Designing an antibody Fv against a bacterial polymerase nucleotidyl transferase domain-containing protein

Target sequence: MSVEEIKQSIAPILERNDVSFAGVFGSSARGENQPDSDLDLLVRFDTPKGLFALAGLQRELAERLRRDVDLVTEGALHPLMKPKVMRDLKVIYGE

Starting Fv, numbered sequentially along each chain: VH: EVQLVESGGGLVKPGGSLKLSCAASGFRKLFFFMSWVRQTPEKRLEWVAMITSSGIERYYPDSVKGRFTISRDNAKNTLYLQMSSLRSEDTAMYYCARFSSETLSLYWGQGTLVTVSS VL: DIQMTQSPASQSASLGESVTITCLASQTVGDDLAWYQQKPGKSPQLLIYAAEKRTDGVPSRFSGSGSGTKFSFKISSLQAEDFVSYYCQQTWVNPLTFGGGTKLEIK

Modelled complex:
Amino acid sequence: MSVEEIKQSIAPILERNDVSFAGVFGSSARGENQPDSDLDLLVRFDTPKGLFALAGLQRELAERLRRDVDLVTEGALHPLMKPKVMRDLKVIYGE
Amino acid sequence: EVQLVESGGGLVKPGGSLKLSCAASGFRKLFFFMSWVRQTPEKRLEWVAMITSSGIERYYPDSVKGRFTISRDNAKNTLYLQMSSLRSEDTAMYYCARFSSETLSLYWGQGTLVTVSS
Amino acid sequence: DIQMTQSPASQSASLGESVTITCLASQTVGDDLAWYQQKPGKSPQLLIYAAEKRTDGVPSRFSGSGSGTKFSFKISSLQAEDFVSYYCQQTWVNPLTFGGGTKLEIK
């Protein structure tokens, strides 16, 4: 599944979960992923979300895409990791 | 059957180090986080480390920050807690916990005891 | 850190009665509050998440309510197996903090 196909598939899920921004990063963003690798997704919300709301979103995305999804919130990135994530980021929702 | 098995606990002197392991088996693949939770002799529960499924987000309370490191080995399906500069107040039963996004359920191991005493 | 004040620390009750346990958060946690049961010698088990949602398999006699800073956990029609310990936890922001616990004892 391409980044564009991912974008089209999950946009309704992101909208109803109050996601303001989402981007694919890691091997999937670089086109280097294996067929069954996890999708790395950076998300930002309009309003803060608790841990179980994030888990529910992760489940919903994984079910829609039929592959594992690793969610990362922008505020949770370690400063040493942030430049790496942002370098590879392909925006698929928002801005 | 799903199972989390902790190991690596024991008696250690103040200032010492231990590495705890948690072997996971029988789980479906999707999880949101794994964590270490400790229970003190006074029965207080304290969350001490969490790592999300990406491995990128790792969290610690101030009481252990800089002394404890959570990590995992996906190939072995094993979670670790490296503890250093141990203090007597770190004495507790240490539980491994796994949150399944698929079931929105939290699974726990049986715990491993860490005693920090001179 | 968000402090969770759980009360009472212990409670006696008889079979068939109802009890209510309260947690107060030092600042708002929205609905992100969980309730756990812990049997002697066992690890805690999640009963309620998001303040009011029961996990699968949890009997309906267990219920949760509240939002913001004040939360309640109620057990109706107490069964013998319910006389164990209970904990709340805020799941809003790290560090995820627990209440001090409530031991429920049969009268």

Every structure and binding effect here is a computer prediction, not a measurement.

1. Q: If you tried heavy-chain S53G/light-chain T91P, what outcome for binding would you anticipate? A: A large predicted decline, so the starting design remains the reference. Heavy-chain S53 hydrogen-bonds to target Q58 and D70, while light-chain T91 touches target F52 and bonds backbone to backbone with L51. Proline may distort that pairing, but the candidate cannot be placed reliably.

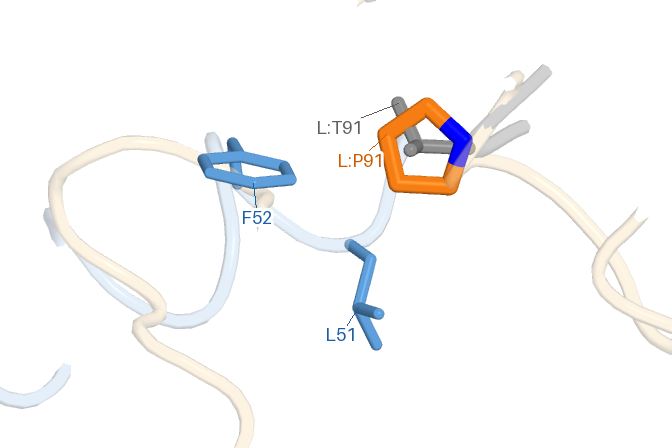
Light-chain T91P overlaid on the reference pose, with the old side chain gray, the new one orange, and target L51 and F52 blue. Dashes in these pictures mark polar contacts in a single prediction; a bond that most other predictions lack is treated as absent in the text.

2. Q: How does heavy-chain E57L/light-chain Y49W change binding? A: It erodes predicted binding. Heavy-chain E57 hydrogen-bonds to the side chain and backbone of target T73, which a leucine side chain cannot do. Light-chain Y49 rests against target F52, where tryptophan might crowd. With no dependable structure, both explanations are tentative.

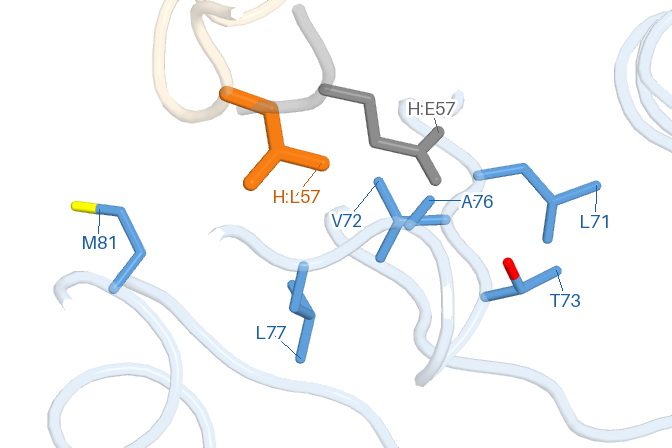
Heavy-chain E57L near target V72, T73 and A76.

3. Q: Assume heavy-chain L30R/I56R is introduced. Is binding predicted to drop? A: Yes, it is. Heavy-chain L30 lies along target Q58, R59 and A62, and heavy-chain I56 meets target F25 and V72. Positive charge may sit poorly beside an arginine or a nonpolar patch, though the new arrangement is uncertain.

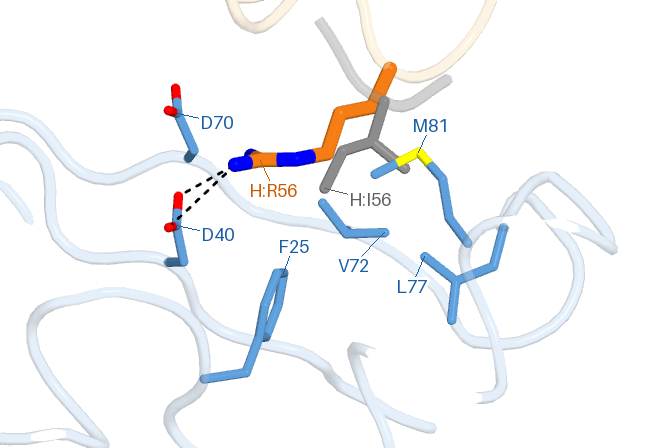
Heavy-chain I56R near target F25, D70 and V72.

4. Q: Is heavy-chain F31W/light-chain L96Y worth pursuing? A: Yes, it is predicted to bind better and becomes the reference. Light-chain L96 only grazes target L51, whereas the larger tyrosine settles against it. Heavy-chain W31 keeps the backbone hydrogen bond to target Q58. Better coverage of target L51 plausibly helps, but neither mutation is tested alone, and other contacts shift too.

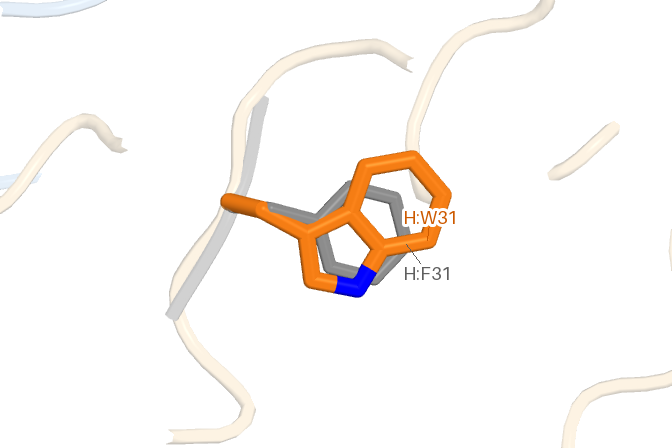
Heavy-chain F31W, with no target residue near enough to draw.

5. Q: What would you anticipate from heavy-chain I56M/L104Y? A: Essentially no predicted change, so the reference stands. Methionine trades target V72 for F25, L77 and V85. Tyrosine keeps leucine's contacts and adds hydrogen bonds to the backbone of target F52 and G56. The contacts do not explain why these additions bring no gain.

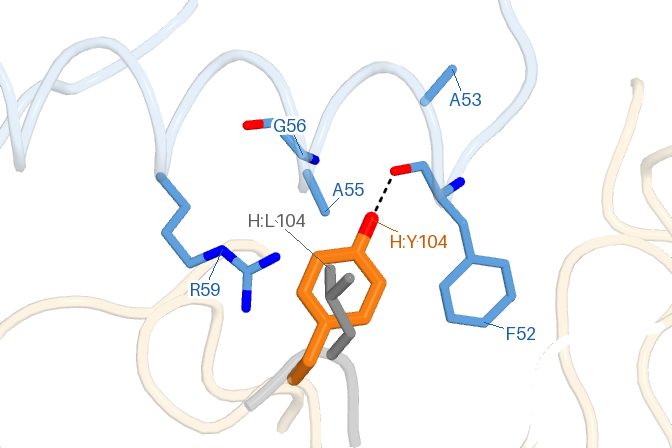
Heavy-chain L104Y near target F52, A55, G56 and R59.

6. Q: Explain briefly how light-chain T91L/Y96W changes binding. A: It sharply erodes predicted binding. In the reference, both residues press against target L51, and the threonine also meets target F52. Enlarging both may overfill this spot, although no trustworthy pose shows it.

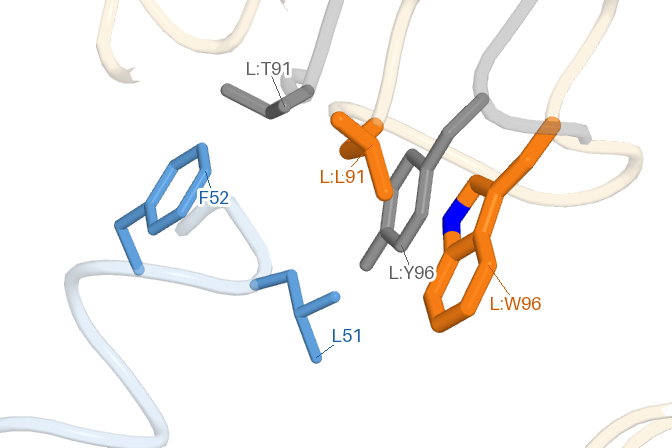
Light-chain T91L/Y96W beside target L51 and F52.

7. Q: Suppose heavy-chain R58I/light-chain W92L is introduced. Is binding predicted to drop? A: No, it is predicted to rise, and this candidate becomes the reference. Heavy-chain position 58 has no lasting target contact before or after. Light-chain W92 spans target P48, K49 and G50, while leucine keeps only P48. These contacts leave the gain unexplained.

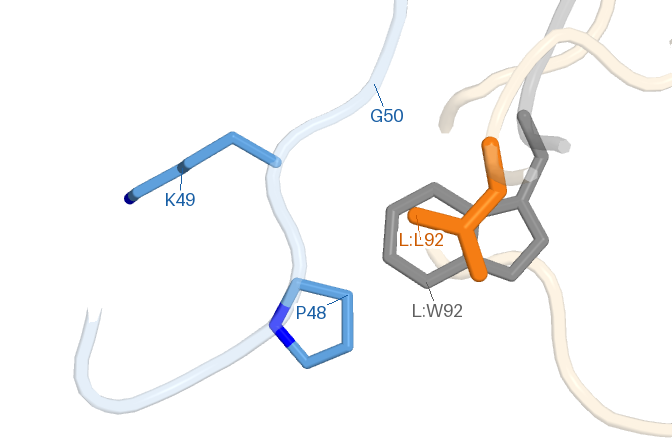
Light-chain W92L beside target P48, K49 and G50.

8. Q: Is the heavy-chain I56F/F99L candidate worth pursuing? A: Yes, modelled binding improves, making it the reference. Heavy-chain F56 retains target F25 and V72 and also reaches L77, M81 and V85. Heavy-chain L99 preserves the contacts with target L51, F52 and A55. The new ring probably fills its hydrophobic patch more completely, though either mutation could contribute.

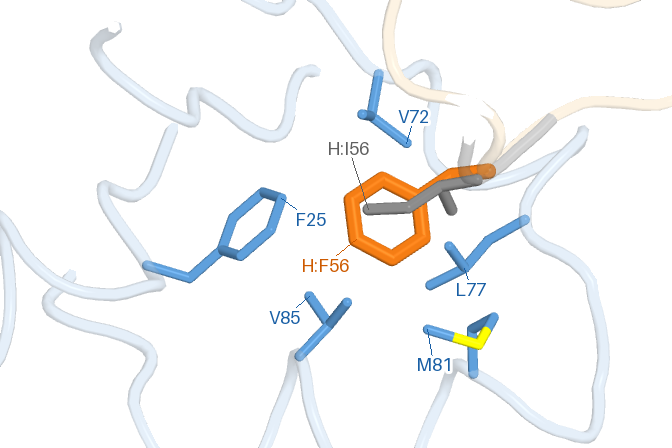
Heavy-chain I56F among target F25, V72, L77, M81 and V85.

9. Q: If you tried heavy-chain E57Q/E102W, what would you expect? A: About the same predicted binding, so neither mutation is kept. Glutamine preserves both hydrogen bonds to target T73, suggesting that the charge is dispensable. Tryptophan keeps a backbone bond to target R59 and leans on R59 and A62, without net benefit.

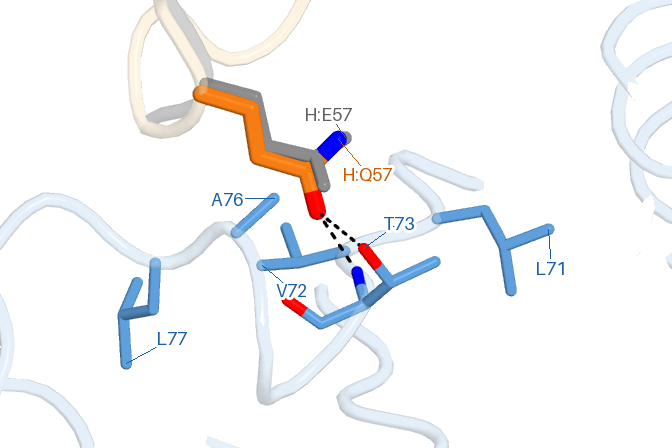
Heavy-chain E57Q near target V72, T73 and A76.

10. Q: How does light-chain T91N/L92P alter binding? A: It weakens predicted binding. Asparagine keeps the backbone pairing with target L51 and adds another hydrogen bond, but proline only brushes target P48, where leucine sits firmly. Looser packing or a stiffened loop may outweigh the added bond.

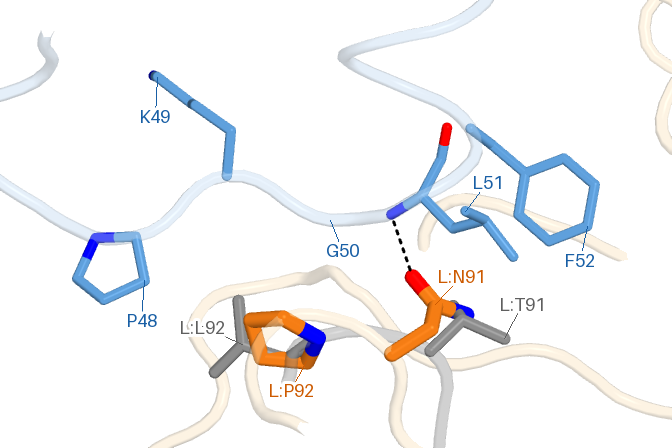
Light-chain T91N/L92P along target P48 through F52.

11. Q: Assume heavy-chain F32Y/E57T is introduced. Is binding predicted to drop? A: No, it is predicted to stay level, and the reference is retained. Tyrosine still covers target L51, L54 and A55. Threonine gives up the bonds to target T73 but finds the backbone of target A76, which may compensate.

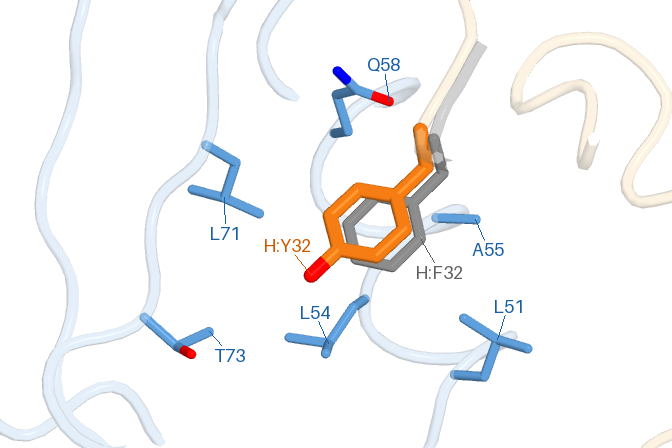
Heavy-chain F32Y near target L51, L54, A55 and Q58.

12. Q: Is heavy-chain S53K/E102Y worth pursuing? A: Not for binding, which is predicted to be about unchanged. Lysine exchanges serine's hydrogen bond to target Q58 for a salt bridge with target D38, while tyrosine loses the backbone bond to target R59. Gains and losses may cancel.

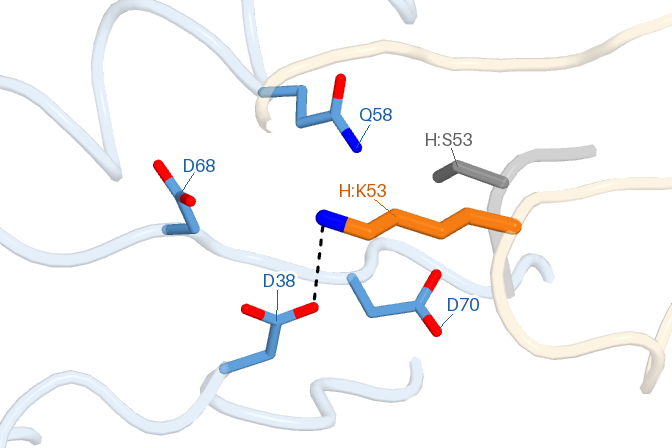
Heavy-chain S53K near target D38, Q58, D68 and D70.

13. Q: What outcome would you anticipate for heavy-chain F56K/light-chain T91I? A: A steep predicted decline. Lysine keeps target F25 and V72 but loses L77, M81 and V85, while isoleucine reproduces threonine's contacts. Replacing a ring with a charge in a hydrophobic patch is a likely cost, though the isoleucine may also hurt.

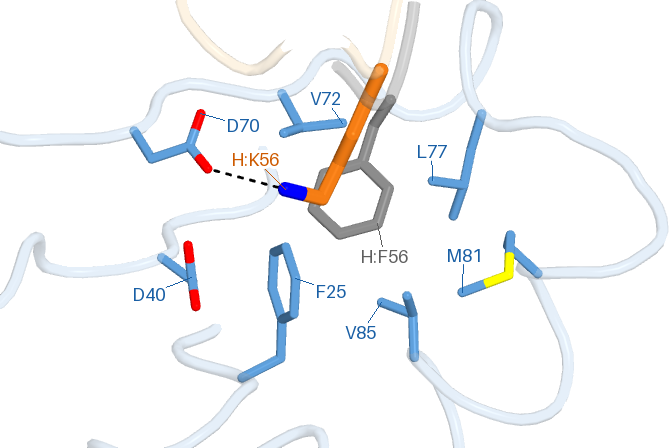
Heavy-chain F56K with target F25, V72, L77, M81 and V85.

14. Q: How does heavy-chain F32H/L104Q change binding? A: It leaves predicted binding roughly as is, and the reference stays. Histidine loses phenylalanine's hold on target L51, L54, A55 and Q58. Glutamine stays against target A55 and R59 and adds a hydrogen bond to the A55 backbone. That bond and new contacts elsewhere with target D68 may offset the loss.

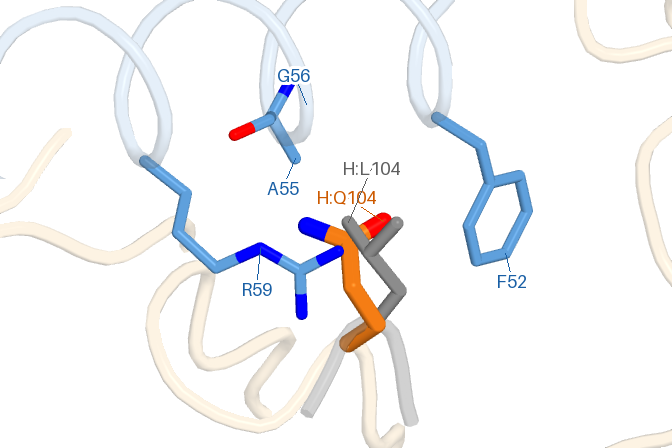
Heavy-chain L104Q near target F52, A55, G56 and R59.

15. Q: Suppose heavy-chain F33G/E102Y is introduced. Is binding predicted to drop? A: No, it is predicted to hold steady, and the reference is unchanged. Glycine removes a contact with target L51, and tyrosine merely skims target R59, without the earlier backbone bond. Both interactions appear dispensable here.

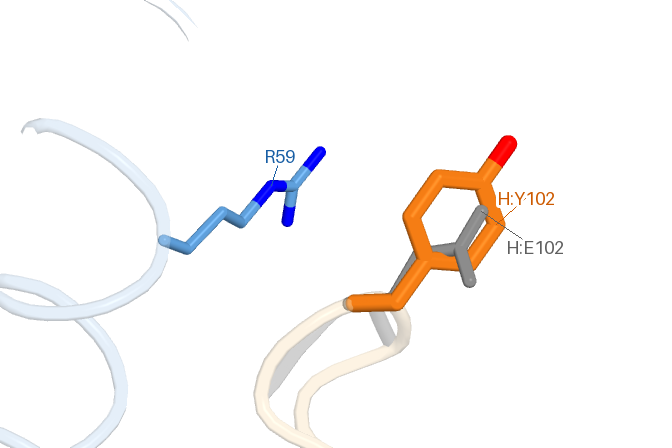
Heavy-chain E102Y beside target R59.

The best design is candidate 8, carrying heavy-chain F31W/I56F/R58I/F99L and light-chain W92L/L96Y. It is predicted to bind far better than the start, with moderate confidence in its modelled interface.

Final sequence: VH: EVQLVESGGGLVKPGGSLKLSCAASGFRKLWFFMSWVRQTPEKRLEWVAMITSSGFEIYYPDSVKGRFTISRDNAKNTLYLQMSSLRSEDTAMYYCARLSSETLSLYWGQGTLVTVSS VL: DIQMTQSPASQSASLGESVTITCLASQTVGDDLAWYQQKPGKSPQLLIYAAEKRTDGVPSRFSGSGSGTKFSFKISSLQAEDFVSYYCQQTLVNPYTFGGGTKLEIK

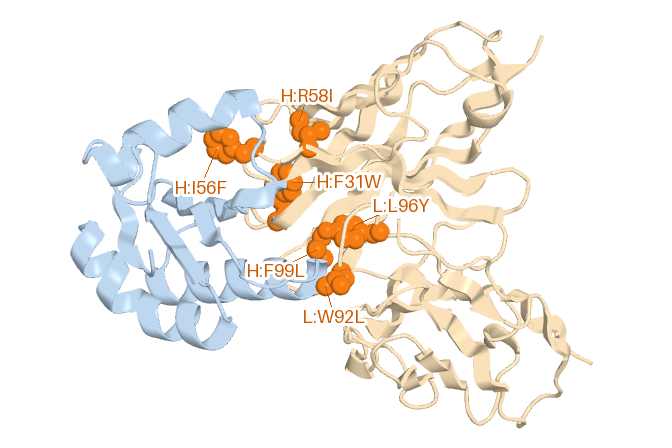
The final complex, with the target pale blue, the binder pale orange and the side chains that differ from the start as orange spheres.

The predictions favor covering two hydrophobic areas. Target F25, V72, L77, M81 and V85 appear best served by phenylalanine at heavy-chain 56. Target L51 and F52 are enclosed by nonpolar and aromatic side chains, including heavy-chain F32 and L99 and light-chain L46, Y49 and Y96. Beside them, the predictions favor leucine at light-chain 92 and threonine at light-chain 91, whose backbone pairs with target L51. Every candidate replacing that threonine fares worse, though each carries a second mutation.

Heavy-chain 57 seems to prefer a hydrogen-bonding side chain near target T73 and A76, charged or not. Heavy-chain 32, 33, 53, 102 and 104 tolerate some changes without evident gain. Within the limits of paired mutations, the predictions argue against positive charge at heavy-chain 56, a purely nonpolar side chain at heavy-chain 57, extra bulk at light-chain 91, and proline at light-chain 91 or 92.